The surface covered by this antibody Fv lies on a peroxiredoxin from Lactobacillales. It is mostly helical, with a short stretch of strand alongside. The helices present lysines and arginines together with aliphatic and uncharged polar side chains, while the strand contributes a valine and neighbouring glutamates. All structures and outcomes described here are computed from a structural model, so they are plausible predictions that no experiment has verified.

Target sequence: MKLVLGENGVELVHPAGNWHLKQTIGYSPVEALVASVAACSIYVYKNILENSGIAFELVDATVNYERDADKKAQPVSEITINFEMKVAAADQKKASRALRLIAPNCPVIQTLDASVVVEETVSFVD

Starting antibody: VH: QITLKESGPTLVKPTQTLTLTCTFSGFSLSERRVGMSWIRQPPGKALEWLALIRSDDDVLNNPSLKSRLTVTKDTSKNQVVLTMTNMDPVDTATYYCARAYGGNHPDYWGQGTLVTVSS VL: DIQMTQSPSSLSTSVGDRVTITCRASQGSSNVLAWYQQKPGKAPKLLIYEVTKLQSGVASRFSGSGSGTDFTFTISSLQPEDVATYFCQQASIDTSTFGQGTKLEIK

Numbering is sequential along each chain and follows no antibody convention. Antibody residues are labelled heavy-chain or light-chain, and the others belong to the target. Each mutant is made from, and compared with, the best design so far, called the reference.

Light-chain Thr95Glu, in CDR-L3, is predicted to be tolerated, and the starting antibody remains the reference. The threonine uses its backbone to hydrogen bond with target Arg100, whereas the glutamate only grazes that residue. An acid near an arginine might be expected to form a salt bridge, but none appears. Opposite charges need a suitable geometry to pair.

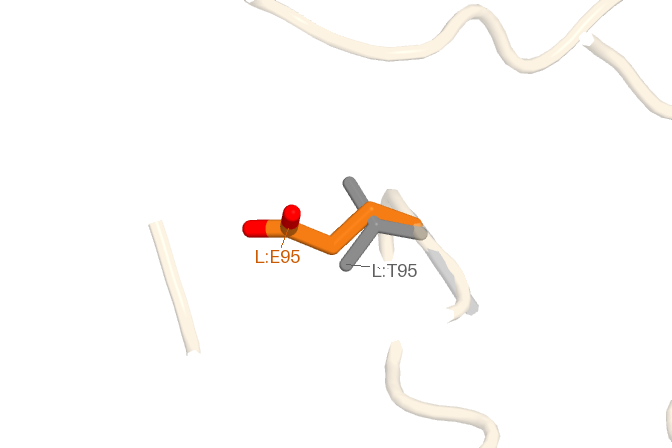
Light-chain Thr95Glu is shown with the old side chain in gray and the new one in orange; target residues are blue in close-ups, but none is near enough to be drawn here. Each close-up shows one of several predicted models, with close polar atoms joined by dashes; the text follows the consensus of the predictions, so the two can differ.

With light-chain Glu50Lys, in CDR-L2, computed binding goes down sharply, and the edit is discarded. The glutamate rests against target Pro104. The lysine mutant cannot be placed reliably on the target, so there are no new contacts to interpret. The charge reversal may be unwelcome on a surface already rich in basic residues, although the proline contact alone does not explain so large a loss.

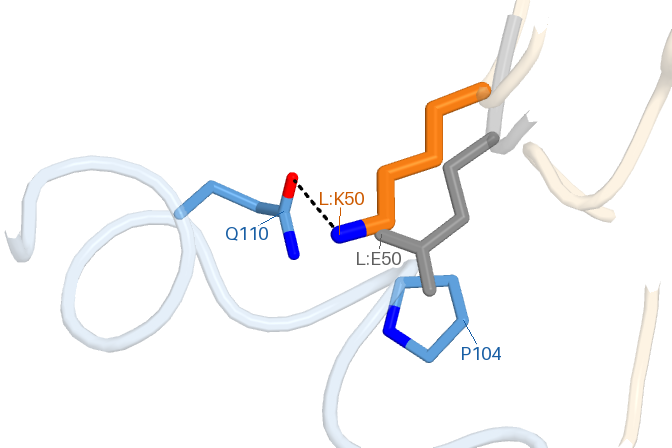
Light-chain Glu50Lys is shown with target Pro104 and Gln110.

Heavy-chain Arg32Tyr, in CDR-H1, leaves computed binding about where it was. The arginine lies against Glu119 on the target's strand and forms a salt bridge with it. Tyrosine keeps the packing and replaces the salt bridge with hydrogen bonds to the backbone and side chain of Glu120. The two arrangements seem to be of similar value, and the reference keeps its arginine.

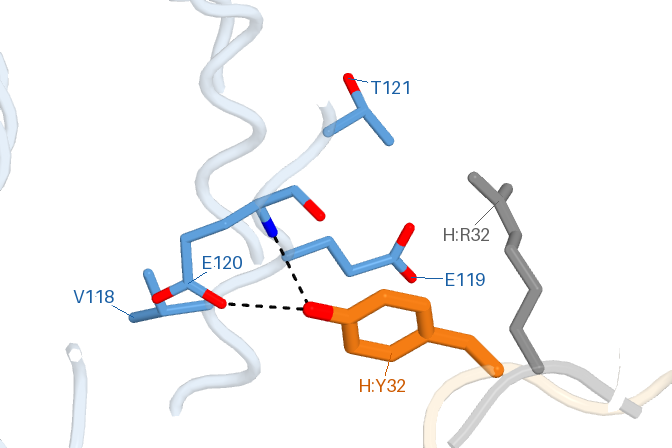
Heavy-chain Arg32Tyr is shown beside target Val118, Glu119, Glu120 and Thr121.

The CDR-L1 edit light-chain Ser30Asp is predicted to be neutral and is not carried forward. Serine makes only glancing contact with target Leu101 and Asn105. Aspartate packs against Ile48, hydrogen bonds to Asn51 and bonds through its backbone to Asn105, while light-chain Ser29 also gains a hydrogen bond to Asn51. Elsewhere, heavy-chain Arg33 trades its bond to the Val118 backbone for packing against Val117. The added contacts bring no net benefit, perhaps because drawing a carboxylate out of water costs about as much as they return.

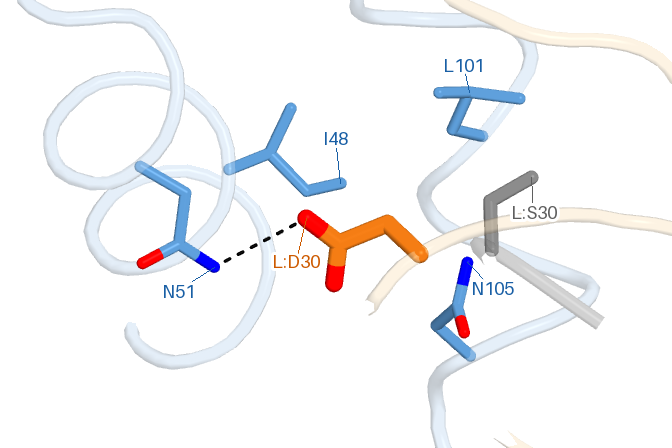
Light-chain Ser30Asp is shown among target Ile48, Asn51, Leu101 and Asn105.

Heavy-chain Asp58Trp, in CDR-H2, is predicted to be damaging, so the reference stands. The aspartate lies against target Lys93 and forms a salt bridge with Arg97, a natural role for a small acid facing basic residues. The tryptophan mutant has no dependable modelled complex. Lost charge, added bulk or both could be responsible.

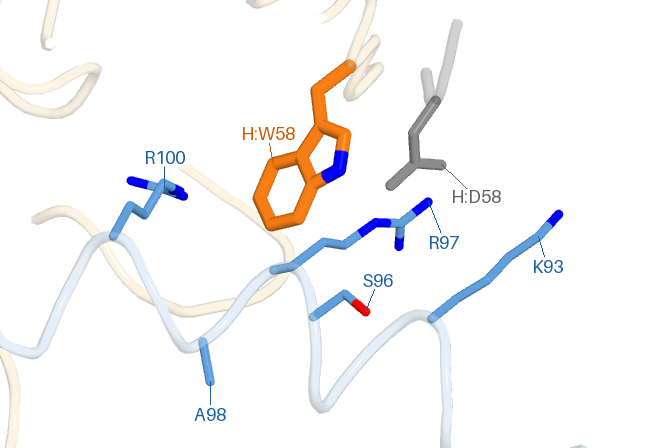
Heavy-chain Asp58Trp is shown with target Lys93, Ser96, Arg97, Ala98 and Arg100.

Computed binding goes down steeply with light-chain Asp94Trp, in CDR-L3, and this mutant is set aside. In the reference, the aspartate sits against target Lys94 and forms salt bridges with Lys94 and Arg97. How the mutant would sit on the target is uncertain. A large, uncharged ring is plausibly a poor match for these basic side chains, but the effects of size and charge cannot be separated.

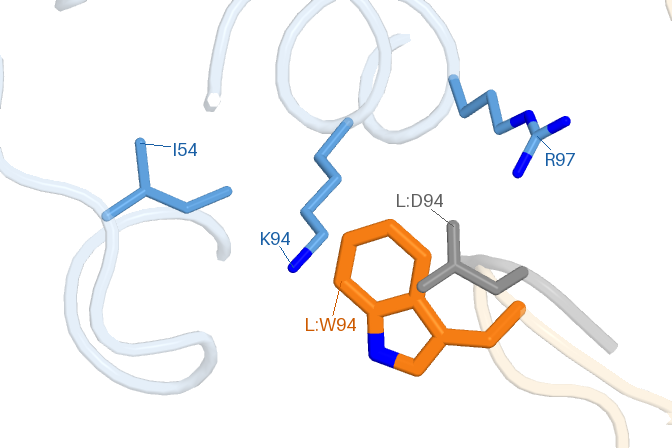
Light-chain Asp94Trp is shown near target Ile54, Lys94 and Arg97.

Light-chain Ser30Tyr is predicted to be advantageous, and the mutant becomes the reference. Where serine hardly reaches the target, tyrosine packs against Ile48, Leu101 and Asn105, and its backbone hydrogen bonds to Asn105. Aspartate makes that backbone bond too, without benefit, so the gain more likely comes from the broad ring covering partly nonpolar surface. Meanwhile, light-chain Asp94 loses its salt bridges to Lys94 and Arg97 and settles against Arg97. Those bridges therefore appear dispensable here, which suggests that their loss is not the whole explanation for light-chain Asp94Trp.

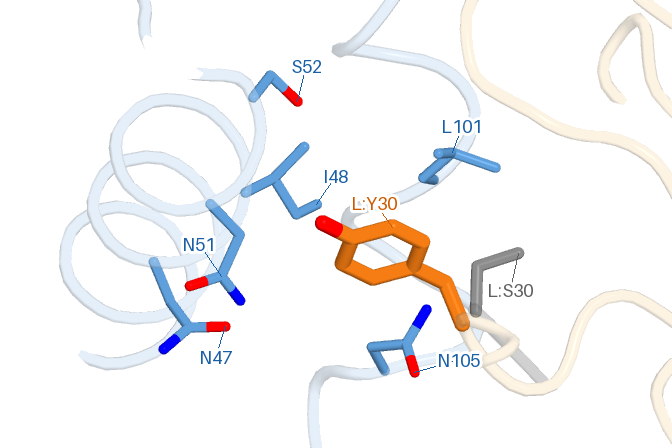
Light-chain Ser30Tyr is shown with target Asn47, Ile48, Asn51, Ser52, Leu101 and Asn105.

Light-chain Ser92Gly, in CDR-L3, makes no appreciable difference to computed binding, and the reference retains serine. Either residue hydrogen bonds to target Arg100 through its backbone, an interaction that needs no side chain. Nearby, light-chain Asp94 exchanges its packing against Arg97 for a salt bridge, and light-chain Ile93 loses contact with Ile48. These shifts may roughly cancel.

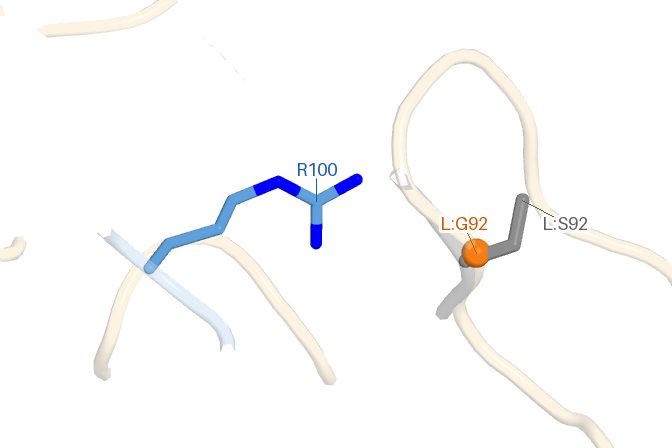
Light-chain Ser92Gly is shown next to target Arg100.

With light-chain Tyr30Leu, computed binding goes down, so tyrosine stays. Leucine only brushes target Leu101 and Asn105, giving up the ring's packing against those residues and Ile48, along with the backbone bond to Asn105. Hydrophobic character alone appears insufficient at this position. Taken together, serine, aspartate, leucine and tyrosine suggest that reach and a broad, flat shape matter.

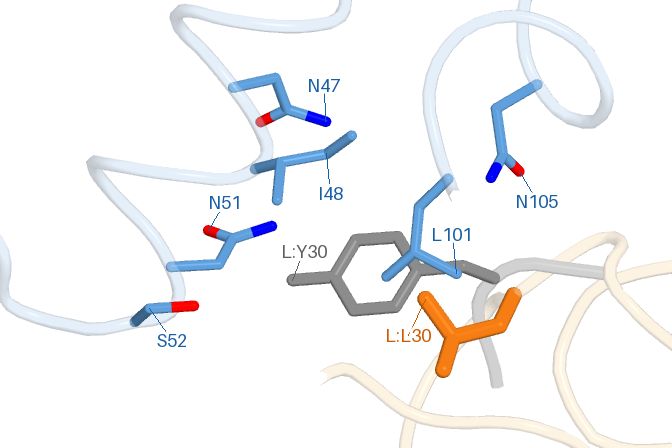
Light-chain Tyr30Leu is shown with target Asn47, Ile48, Asn51, Ser52, Leu101 and Asn105.

The double mutant heavy-chain Asn104Trp/light-chain Ile93Trp is predicted to be damaging, and neither edit is kept. In CDR-H3, the asparagine hydrogen bonds to both the backbone and the side chain of target Arg100, whereas tryptophan simply leans on that residue. In CDR-L3, the isoleucine fits against Ile48, Lys94, Arg97, Ala98 and Leu101. Its replacement loses Arg97 but adds Ser52 and a hydrogen bond to the Lys94 backbone.

The surroundings change as well. Light-chain Val32 comes away from Leu101 and Pro104, light-chain Ser92 loses its backbone bond to Arg100, and heavy-chain Arg54 now presses its positive charge close to Arg100. The large rings may disturb the polar network around that arginine, but the loss cannot be assigned to either edit alone.

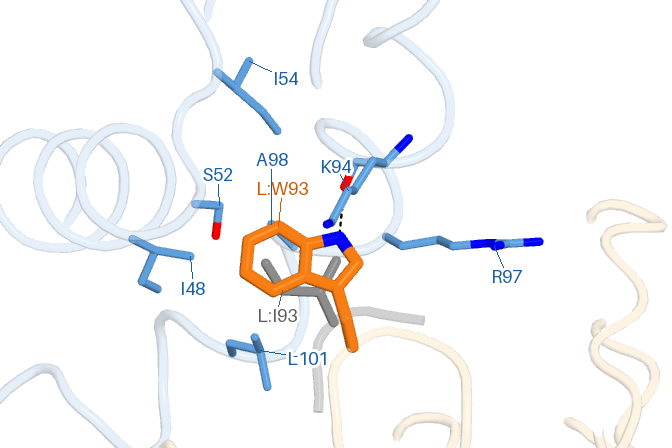
Light-chain Ile93Trp is shown among target Ile48, Ser52, Ile54, Lys94, Arg97, Ala98 and Leu101.

Computed binding goes up with heavy-chain Leu52Gln, in CDR-H2, making this mutant the new reference. Both leucine and glutamine have only marginal contact with target Arg100. Around them, heavy-chain Asp58 gains packing against Arg97 as light-chain Asp94 loses it, and light-chain Thr95 gives up its backbone bond to Arg100. Heavy-chain Arg54 comes to lie against Arg100, which adds packing but brings like charges together. These mixed changes do not clearly explain the improvement.

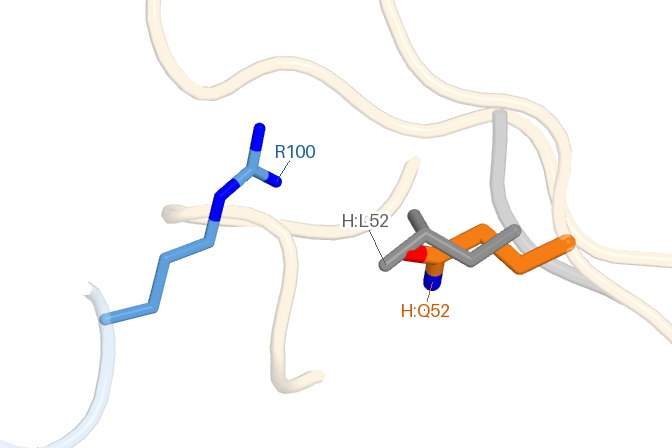
Heavy-chain Leu52Gln is shown with target Arg100.

Heavy-chain Arg54Leu/light-chain Ser92Gly is predicted to be advantageous, and both edits enter the reference. In CDR-H2, leucine preserves the packing against target Arg100 while removing the neighbouring positive charge. In CDR-L3, the serine by now only skims Leu101, whereas glycine makes a backbone hydrogen bond to Arg100. The backbones of heavy-chain Gly103 and light-chain Ile93 also gain bonds to Arg100.

Relief of repulsion is a reasonable explanation, and glycine's flexibility may help its loop close around the arginine. The glycine edit alone is neutral in an earlier reference, but its surroundings have since changed and the leucine is not tested alone, so the credit belongs to the pair.

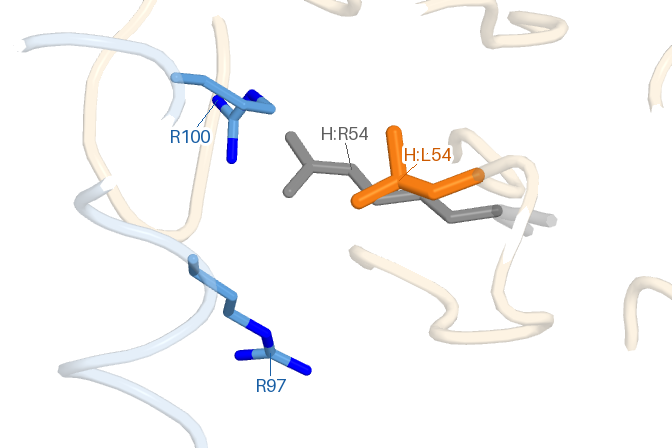
Heavy-chain Arg54Leu is shown beside target Arg97 and Arg100.

Heavy-chain Arg33Lys, in CDR-H1, is predicted to be tolerated, with no gain that would change the reference. At this stage the arginine forms a salt bridge with target Glu120. Lysine preserves that bridge and adds a hydrogen bond to the Val118 backbone. Either long, basic side chain seems able to serve this acidic part of the strand.

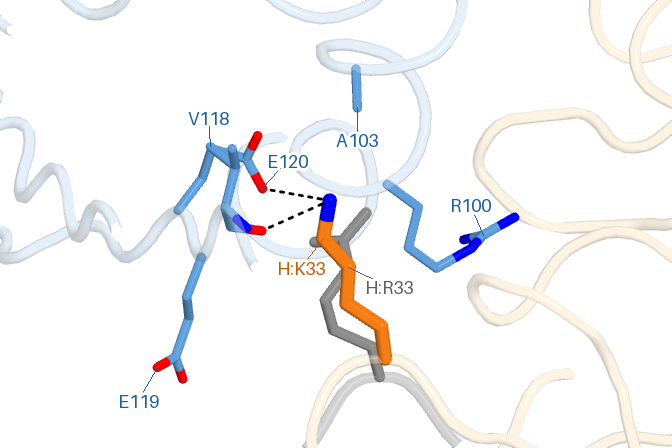
Heavy-chain Arg33Lys is shown with target Arg100, Ala103, Val118, Glu119 and Glu120.

Heavy-chain Asp58Tyr is predicted to be severely damaging, and the aspartate is retained. Tyrosine still lies against target Lys93 and Arg97, but it cannot make the aspartate's salt bridge to Arg97. Heavy-chain Val59 also loses its backbone bond to Arg97, and heavy-chain Leu54 no longer rests on Arg100. Since tryptophan also lowers computed binding here, the likely lesson is that a small acid both pairs with Arg97 and lets the rest of CDR-H2 sit close.

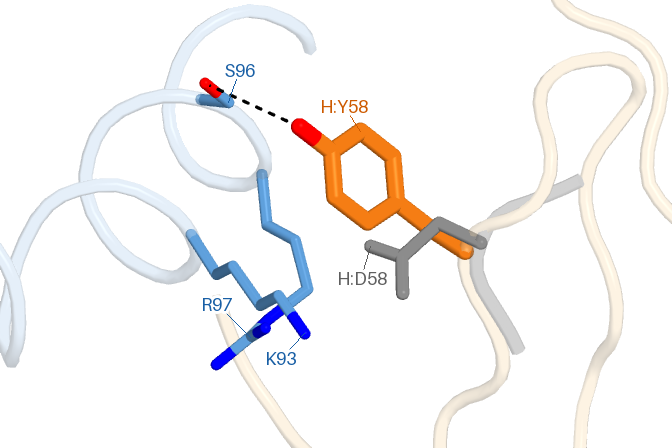
Heavy-chain Asp58Tyr is shown with target Lys93, Ser96 and Arg97.

The best design overall carries heavy-chain Leu52Gln/Arg54Leu and light-chain Ser30Tyr/Ser92Gly. Its computed binding is far better than that of the starting antibody, and its interface is predicted with confidence.

Final antibody: VH: QITLKESGPTLVKPTQTLTLTCTFSGFSLSERRVGMSWIRQPPGKALEWLAQILSDDDVLNNPSLKSRLTVTKDTSKNQVVLTMTNMDPVDTATYYCARAYGGNHPDYWGQGTLVTVSS VL: DIQMTQSPSSLSTSVGDRVTITCRASQGSYNVLAWYQQKPGKAPKLLIYEVTKLQSGVASRFSGSGSGTDFTFTISSLQPEDVATYFCQQAGIDTSTFGQGTKLEIK

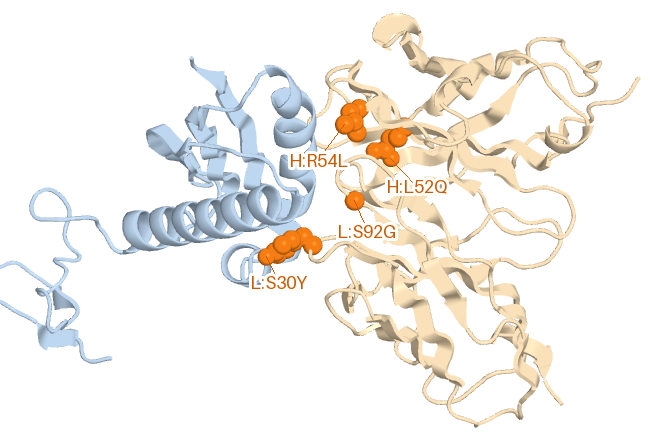
The whole final complex is shown with the target in pale blue, the antibody in pale orange and the side chains that differ from the start as orange spheres.

The predictions favor a binder organized around target Arg97 and Arg100, which call for different partners. Arg97 and the nearby Lys93 and Lys94 suit small acids at heavy-chain 58 and light-chain 94, supported by the backbone of heavy-chain Val59 and packing from heavy-chain Leu60. Arg100 suits uncharged hydrogen bonding, supplied by heavy-chain Asn104 and the backbones of heavy-chain Gly103, light-chain Gly92 and light-chain Ile93. Beside it, leucine at heavy-chain 54 is favored together with glycine at light-chain 92. Glutamine is preferred to leucine at heavy-chain 52, for reasons that remain unclear.

On the less charged helical surface, the predictions favor tyrosine at light-chain 30, against Asn47, Ile48, Asn51 and Asn105. Light-chain Ile93 supplies aliphatic packing against Ile48 and Ala98, and light-chain Val32 and Glu50 cover Pro104. The strand is more permissive, accepting arginine or tyrosine at heavy-chain 32 and arginine or lysine at heavy-chain 33. The changes predicted to weaken binding, and so best avoided, are an aromatic ring at heavy-chain 58, tryptophan at light-chain 94, lysine at light-chain 50, leucine in place of light-chain Tyr30, and tryptophans introduced together at heavy-chain 104 and light-chain 93.